Designing a minibinder against a bacterial carbonic anhydrase

The target is a bacterial carbonic anhydrase, a member of the group of enzymes that interconvert carbon dioxide and bicarbonate.

Target sequence: MALRCDACLLTCEDFRLHARPDGRNIVGEFVRSLGVDCDVLTRAGAAQDLVRPRLGFDEAILRDMEVSVLWHGVKTIIILNHEDCGAYAHFGFASREIELEKHFADLAAAREVVKRCFAEVNVLLYFAELEQGTTDRYVVRAVNLSP

The binder is a 77-residue miniprotein with three helices.

Starting design: GLSRKEQMQEMSVQALGALLRAGGVSQEELEDFVRRLFRDLGFKPKSDEDRDEMAREIVEDAIREYEEERRRRRERQ

Backbone model:
């Protein structure tokens, strides 16, 4: 019997996205909403190392994705970045608009990298935005970037 | 601060680095990626000609930066 799931998610390790003591779990809720079983990969900065890899970290991500695609039969890779990501803090963004544009450009580039490595895989892009007036509450939305 | 155009140029050059490292991407494909990024991020060049020229310049800059980075890595080994 082959172990199967339909999707693999790459997202950030930031604690605000995951299971928290007060019962919040934005990424878990997002994955549940997909209606399929999903592998989950976390890496600080999510898409960033696919775009600007440190010391081969893109290869580590792609190898884990390969396990999902080849061993679990994954047909969809999902990349989810988030606002106020520590791995992006060094850019010193002058505004929220510039920060979001940086994430969206990185998501678009990361999708191209993944598509070139796994030609048969569909790639979906998402972004978790901070709710106005909070530092730790996110809303996940699809990012509509031209394929 | 950087102008909107300069911000788009810098951001685009950095994103192209990923495609260049992945390999197998023609100059036309890189320019198409930049044009799609402009559209998706709502950046509006003055004309189609200006858009295409900007995309070409950005790709040329990205290729130059990519080749320089590769040379520096070899020299450090």
């Amino acid at each position: 019997m082959a172990l199967r799931c339909d999707a693999c998610l790459l997202t950030c390790e930031d604690f605000r996205l995951h299971a928290r003591p007060d019962g919040r779990n934005i990424v878990g809720e997002f994955v549940r909403s997909l209606g399929v079983d999903c592998d989950v990969l976390t890496r600080a900065g999510a898409a960033q190392d696919l775009v600007r890899p440190r010391l081969g970290f893109d290869e580590a991500i792609l190898r884990d994705m390969e396990v999902s695609v080849l061993w679990h039969g994954v047909k969809t890779i999902i990349i989810l970045n988030h606002e106020d990501c520590g791995a992006y803090a060094h850019f010193g963004f002058a505004s929220r608009e510039i920060e979001l544009e940086k994430h969206f450009a990185d998501l678009a580039a990361a999708r191209e990298v993944v598509k070139r490595c796994f030609a048969e895989v569909n790639v979906l892009l998402y972004f978790a935005e901070l709710e106005q007036g909070t530092t730790d509450r996110y809303v996940v939305r699809a990012v509509n970037l031209s394929p | 601060g950087l102008s909107r155009k300069e911000q788009m140029q810098e951001m685009s050059v950095q994103a192209l680095g990923a495609l260049l490292r992945a390999g197998g991407v023609s100059q036309e494909e890189l320019e198409d990626f930049v044009r799609r990024l402009f559209r998706d991020l709502g950046f509006k060049p003055k004309s189609d000609e200006d858009r295409d020229e900007m995309a070409r310049e950005i790709v040329e800059d990205a290729i130059r930066e990519y080749e320089e980075e590769r040379r520096r890595r070899r020299e450090r080994q």

The site centers on a target helix running from about Glu97 to Arg116, where alanines lie among charged and bulky side chains. Beside it are the segment from Leu50 to Pro53, the loop from Gly92 to Ala94, and the chain's tail, Leu145 to Pro147. The binder meets this surface with its first and second helices.

All structures and outcomes here are computed predictions, not measurements. Each step makes a pair of replacements in the current lead, the best design so far, and is judged against it.

Step 1 combines Met11Ile and Leu41Ser, and the calculation strongly disfavors it. In the starting design's first helix, Met11 packs against the target's Glu101 and Lys102, while Leu41 in the second helix rests on the target's Glu101 and Phe104. Isoleucine stays hydrophobic but branches earlier, whereas serine is small and polar. The variant has no reliable pose, so its contacts cannot be read. Lost hydrophobic packing is a plausible cause.

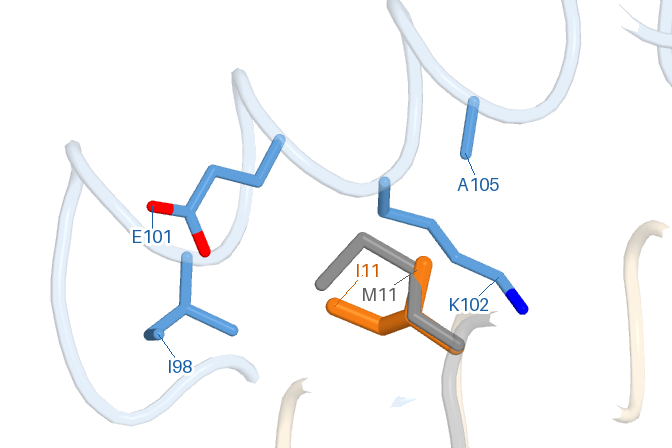
Met11Ile near the target's Glu101 and Lys102, with the old side chain in gray, the new one in orange and target residues in blue. In every panel, a dashed line is a polar contact in that particular model; the description keeps to bonds found in a majority of the models.

Step 2 makes Arg4Lys and Ala22Ser, both in the first helix, and ranks worse. Arg4 forms a salt bridge with the target's Glu101, and Ala22 has no steady partner. Lysine keeps the charge but has less reach and fewer hydrogen-bond donors, and serine favors a helix less than alanine does. Either could matter, and the variant's placement is too uncertain to tell.

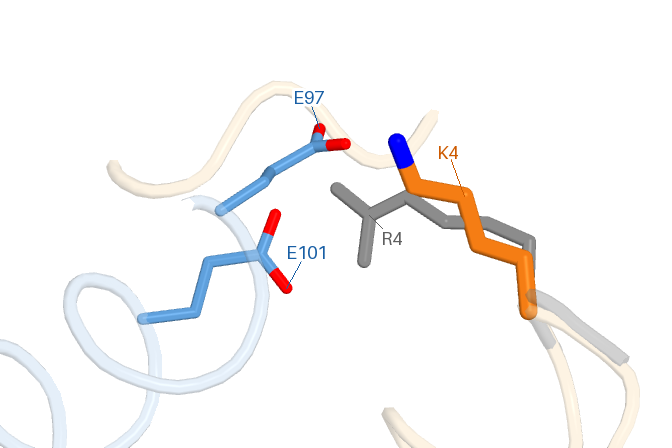
Arg4Lys with the target's Glu97 and Glu101.

In step 3, Gln14His and Ala55Ile are predicted to improve binding. Gln14, in the first helix, hydrogen-bonds to the target's Lys102. Histidine keeps that bond and also packs against the target's Arg52, so its ring appears to offer a polar group and a flat surface at once. Position 55, in the third helix, has no steady target contact before or after, though an indirect contribution is possible. Both replacements enter the current lead.

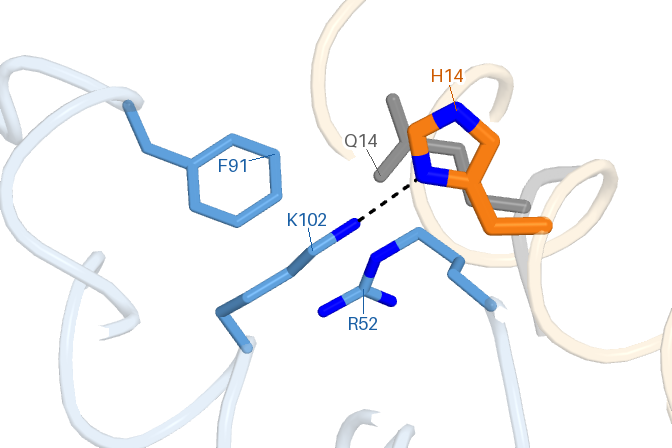
Gln14His with the target's Arg52, Phe91 and Lys102.

Step 4 tries Met11Ile and Leu41Ser again on this new background, and predicted affinity decreases. Here Met11 lies against the target's Ala105 as well as Glu101 and Lys102, and Leu41 still covers the target's Glu101 and Phe104. Again no dependable pose emerges. The pair is disfavored on both backgrounds, but repeating it does not separate its members.

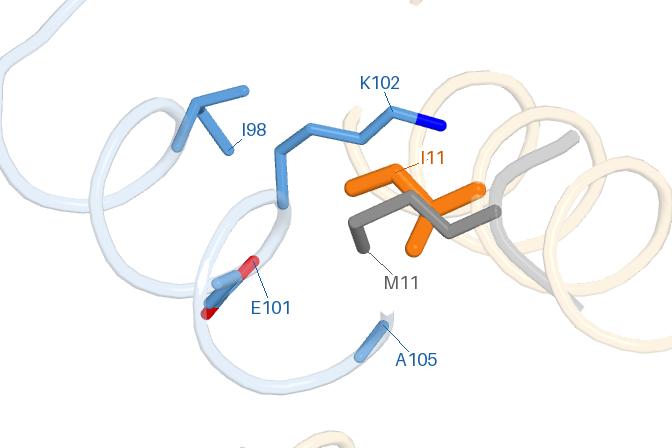
Met11Ile with the target's Ile98, Glu101, Lys102 and Ala105.

With Gln7Ala and Ala15Leu, step 5 ranks far worse. Both sit in the first helix, where Gln7 packs on the target's Ile98 and Ala15 just grazes the target's Val51, Ala105 and Ala109. Shortening position 7 probably gives up packing, while leucine may need more room than position 15 has. The model cannot place this variant with confidence, so both explanations are tentative.

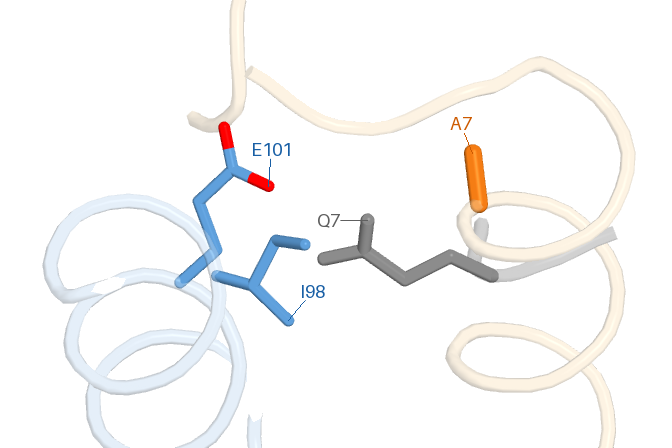
Gln7Ala laid onto the earlier design's pose, with the target's Ile98 and Glu101.

Step 6 introduces Ala15Lys and Phe33Leu, which are predicted to destabilize the complex greatly. Phe33, in the second helix, lies across the target's Ala108, Ala109 and Glu112. Alanines leave an open, nonpolar patch that a broad ring can cover better than leucine. Lysine at position 15 would also bring bulk and charge to the target's Val51, Ala105 and Ala109. No clear binding geometry remains to distinguish these possibilities.

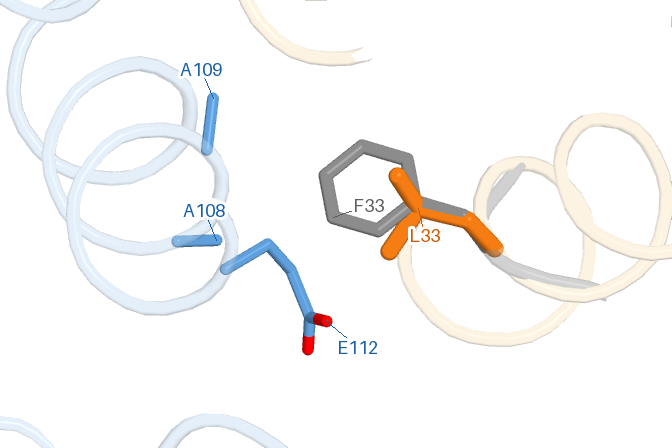
Phe33Leu laid onto the earlier design's pose, with the target's Ala108, Ala109 and Glu112.

Step 7 pairs Arg21Lys with Arg36His, and predicted binding is sharply reduced. From the first helix, Arg21 hydrogen-bonds to the backbone of the target's Val51 and packs on Pro53. From the second, Arg36 lies against the target's Ser146 and Pro147 and bonds to the Pro147 backbone. Arginine suits such jobs because it is long and ends in a flat group of hydrogen-bond donors. Neither substitute reproduces that shape, and the pose becomes uncertain.

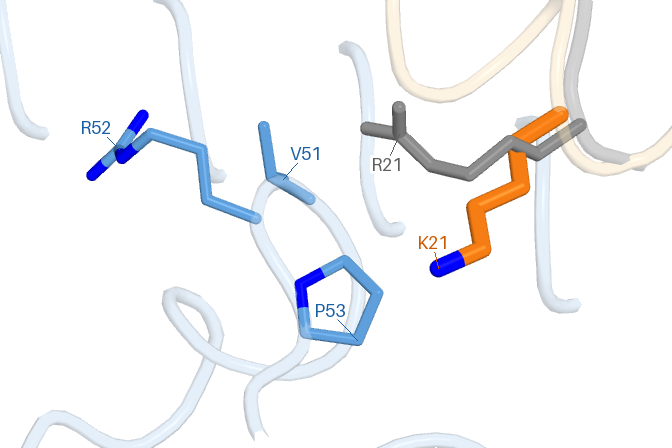
Arg21Lys with the target's Val51, Arg52 and Pro53.

Step 8 changes the same positions, to Arg21Gln and Arg36Tyr, and is also strongly disfavored. Glutamine and tyrosine can donate hydrogen bonds, yet the model finds no trustworthy arrangement to replace the bonds to the target's Val51 and Pro147. Together with step 7, this suggests that at least one of these positions needs arginine's particular reach and geometry.

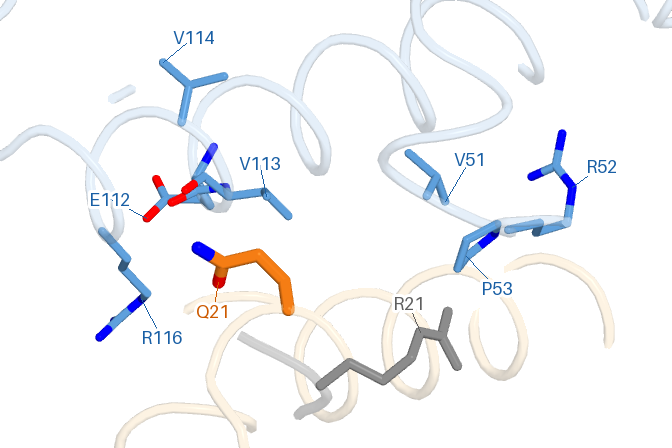
Arg21Gln laid onto the earlier design's pose, with target residues including Val51, Arg52 and Pro53.

In step 9, Glu29Gly and Asp40Ser bring a large decrease in predicted affinity. Both are in the second helix. Glu29 forms a salt bridge with the target's Arg116, and Asp40 packs on the target's Leu145 and Ser146, hydrogen-bonding to the serine's backbone and side chain. Glycine cannot form the bridge and tends to loosen helices, while serine is a shorter, weaker acceptor than aspartate. With no reliable pose, the loss cannot be apportioned.

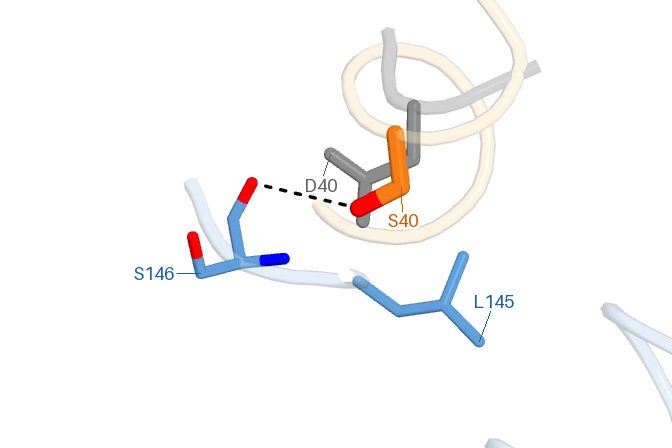
Asp40Ser with the target's Leu145 and Ser146.

Step 10 combines Met11Ile with Glu75Arg and ranks far better. Ile11 keeps the packing on the target's Glu101 and Lys102, though not on Ala105. Position 75, late in the third helix, has no steady target contact with either charge. Elsewhere, the binder's His14 gains packing on the target's Phe91 and its Ala22 on the target's Val113, while Glu29 loses its bridge to the target's Arg116.

The binder may be settling a little differently, but the contacts do not show which replacement is responsible. Both are carried forward. Since isoleucine is acceptable here, suspicion for steps 1 and 4 shifts to Leu41Ser.

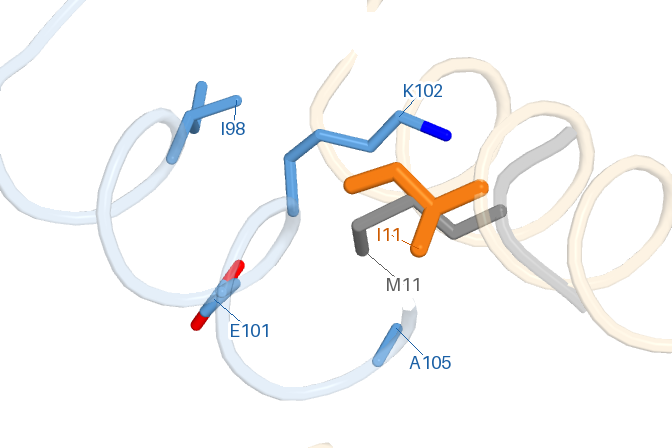
Met11Ile beside the target's Ile98, Glu101, Lys102 and Ala105.

Step 11 makes Leu41Ser and Lys46Pro, and the complex is predicted to be much less stable. Ser41 still touches the target's Glu101 but no longer reaches Phe104, and the binder's Ala22 loses its packing on the target's Val113. Position 46, in a loop, stays clear of the target, although proline could alter the loop's shape. Every variant containing Leu41Ser has been disfavored, which points to a need for hydrophobic bulk against that phenylalanine.

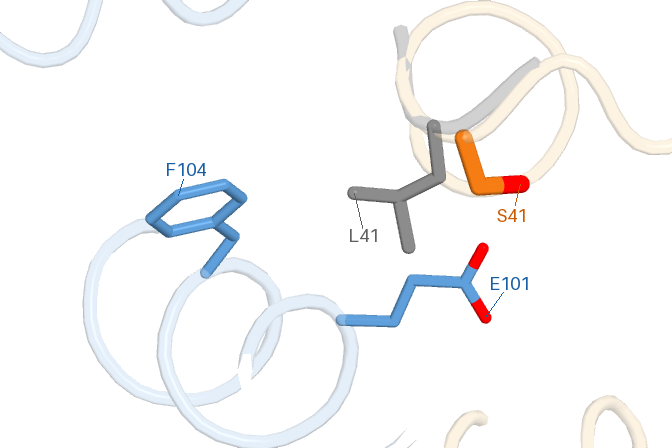
Leu41Ser with the target's Glu101 and Phe104.

For step 12, Leu16Ala and Met54Phe, predicted affinity increases. Neither position 16 in the first helix nor position 54 in the third has a steady target contact, before or after. The binder's Val25 stops packing on the target's Arg116, and its Arg21 comes near the like-charged Arg52 of the target. These contacts do not explain the gain, which might come from repacking within the binder. The current lead takes both replacements.

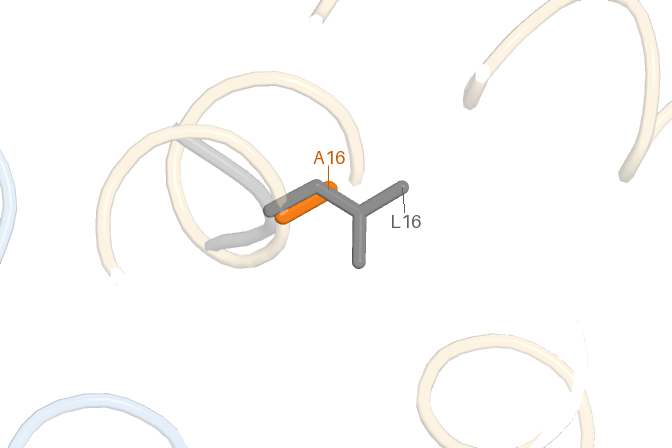
Leu16Ala, with no target residue close enough to be drawn.

Step 13 places Glu10Val and Ala18Ile in the first helix, and the calculation disfavors them heavily. Glu10 only brushes the target's Phe91, but Ala18 packs directly on the target's Val51. Where a methyl group already makes contact, a larger side chain may push the partners apart. Crowding is only an inference, since the variant lacks a well-defined pose.

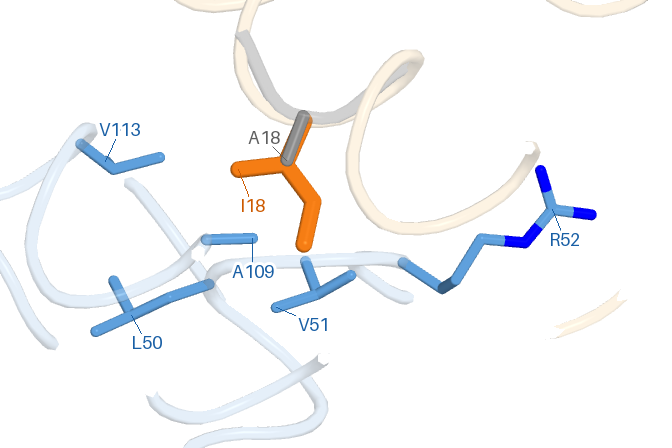
Ala18Ile laid onto the earlier design's pose, with target residues including Leu50, Val51 and Ala109.

Step 14, Phe33Leu with Leu37Asp, greatly reduces predicted binding. These residues are a turn apart in the second helix, with Phe33 on the target's Ala108, Ala109 and Glu112, and Leu37 on its Ala105. The variant shrinks the ring and puts a charge where it would face a methyl group that cannot compensate it. The model no longer docks the binder reliably, plausibly because this hydrophobic cover is spoiled.

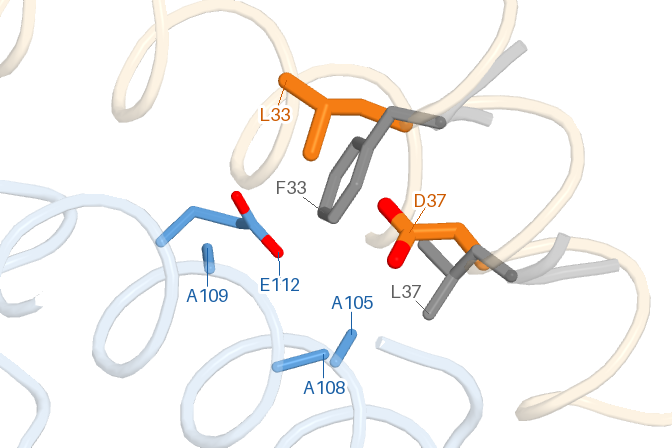
Phe33Leu and Leu37Asp laid onto the earlier design's pose, with the target's Ala105, Ala108, Ala109 and Glu112.

Gln7Phe and Ala18Trp make up step 15, which ranks much worse. In the current lead, Gln7 hydrogen-bonds to the backbone of the target's Gly92 and Ala94 as well as packing on Ile98. Phenylalanine cannot make those bonds, and tryptophan is probably too large for the space beside the target's Val51. The variant's own contacts are too uncertain to interpret.

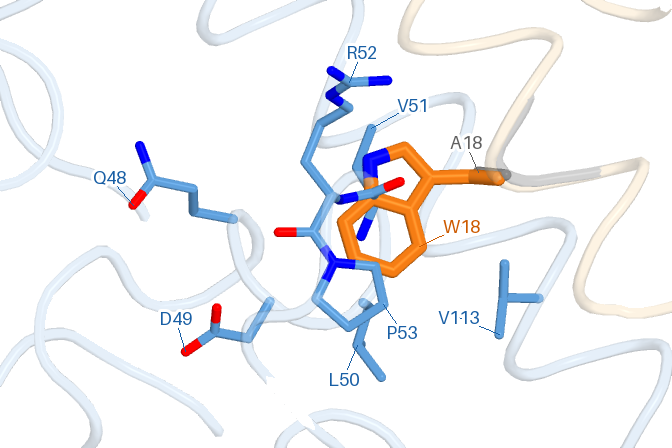
Ala18Trp laid onto the earlier design's pose, with target residues including Leu50, Val51, Arg52 and Pro53.

In step 16, Ala18Glu and Phe33Ala are predicted to destabilize the complex severely, and no credible pose is found. Glutamate adds size and charge next to the target's Val51, while alanine removes the ring covering the target's Ala108, Ala109 and Glu112. One position is likely overfilled and the other underfilled, and either might account for the result.

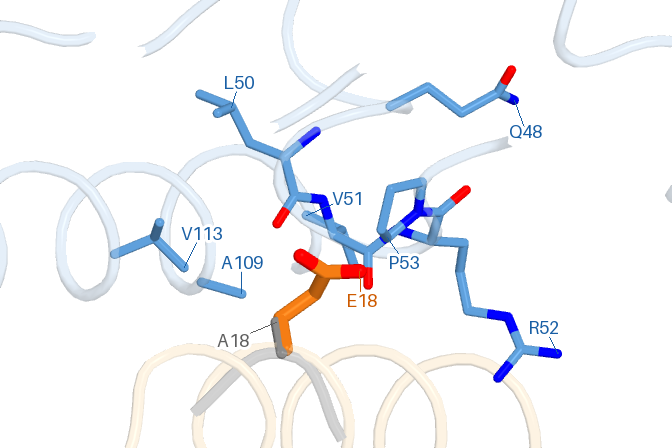
Ala18Glu laid onto the earlier design's pose, with target residues including Leu50, Val51 and Arg52.

Step 17 tests Glu10Arg and Ala18Tyr, and predicted affinity falls steeply. The charge is reversed near the target's Phe91, a ring replaces the methyl group on the target's Val51, and the binder's placement becomes unreliable. Branched, acidic and aromatic residues at position 18 have all accompanied large losses. Their shared feature is greater size, although each came with a second replacement.

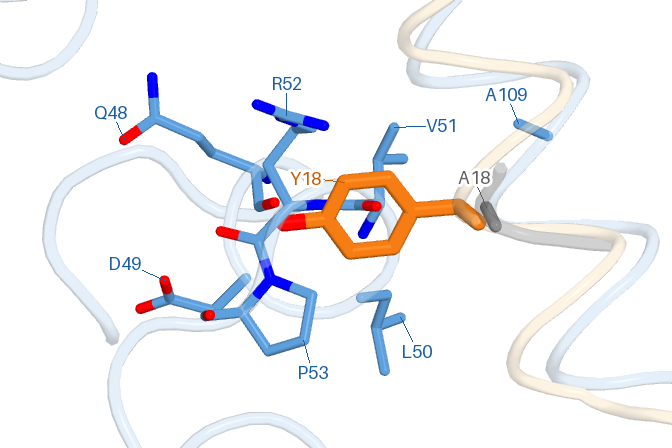
Ala18Tyr laid onto the earlier design's pose, with target residues including Leu50, Val51, Arg52 and Pro53.

With Glu10Gln and Arg39Gln in step 18, predicted binding is essentially unchanged. Gln10 grazes the target's Phe91 just as glutamate does. In the second helix, Arg39 hydrogen-bonds to the target's Ser146, whereas Gln39 has no steady contact. That bond and the charge at position 10 appear dispensable, unless their effects cancel. The current lead stays as it is.

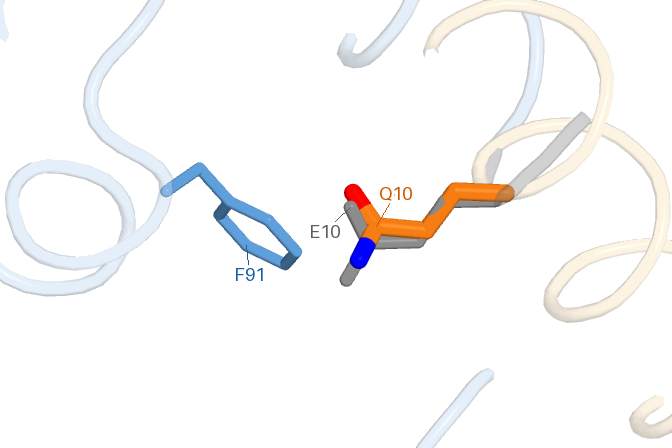
Glu10Gln with the target's Phe91.

Step 19 joins Leu2Lys to Leu37Ala and is strongly disfavored by the calculation. Leu2, near the binder's amino terminus, has only a glancing contact with the target's Ala94, while Leu37 packs on the target's Ala105. No dependable pose survives. Position 37 is the likelier cause, since alanine here and aspartate in step 14 both remove leucine's hydrophobic bulk, but neither is tested alone.

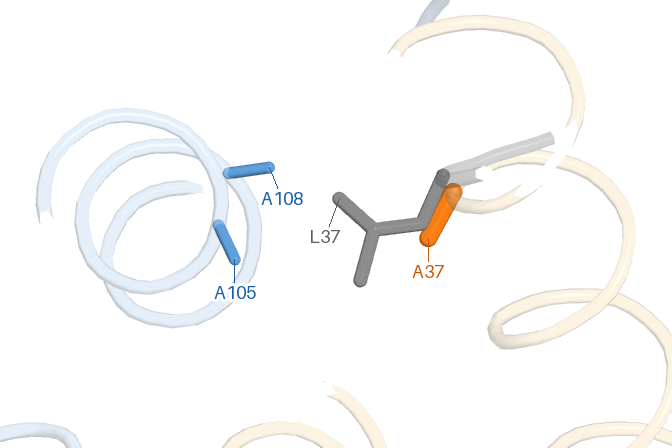
Leu37Ala with the target's Ala105 and Ala108.

The best design overall is the one from step 12, which ranks far better than the start and has a confidently predicted interface. It carries Met11Ile, Gln14His, Leu16Ala, Met54Phe, Ala55Ile and Glu75Arg.

Final design: GLSRKEQMQEISVHAAGALLRAGGVSQEELEDFVRRLFRDLGFKPKSDEDRDEFIREIVEDAIREYEEERRRRRRRQ

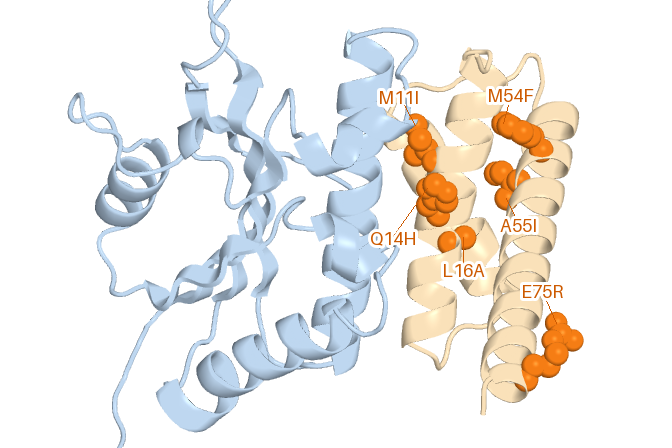
The whole final complex, with the target in pale blue, the binder in pale orange and the side chains that differ from the start as orange spheres.

The predictions favor a binder that covers the target's central helix with hydrophobic side chains: an aromatic ring at binder position 33 over Ala108 and Ala109, leucine at 37 on Ala105, and leucine at 41 against Phe104. Isoleucine at 11 fits against the target's Glu101 and Lys102, and histidine at 14 bonds to that lysine while packing on the target's Arg52 and Phe91. Binder positions 15 and 18, near the target's Val51, appear to need small residues such as alanine.

Around this center, the predictions favor keeping polar groups that reach the target's backbone: the binder's Gln7 to Gly92 and Ala94, Arg21 to Val51, Arg36 to Pro147, and Asp40 to Ser146. Glutamine seems tolerated at binder positions 10 and 39, and positions away from the interface are worth varying. The changes to avoid are added bulk at 15 or 18, smaller or polar residues at 33, 37 or 41, and replacing Arg21 and Arg36 together. Because every step changes a pair, these single-position preferences remain inferences, and whether any of the designs really binds is unknown.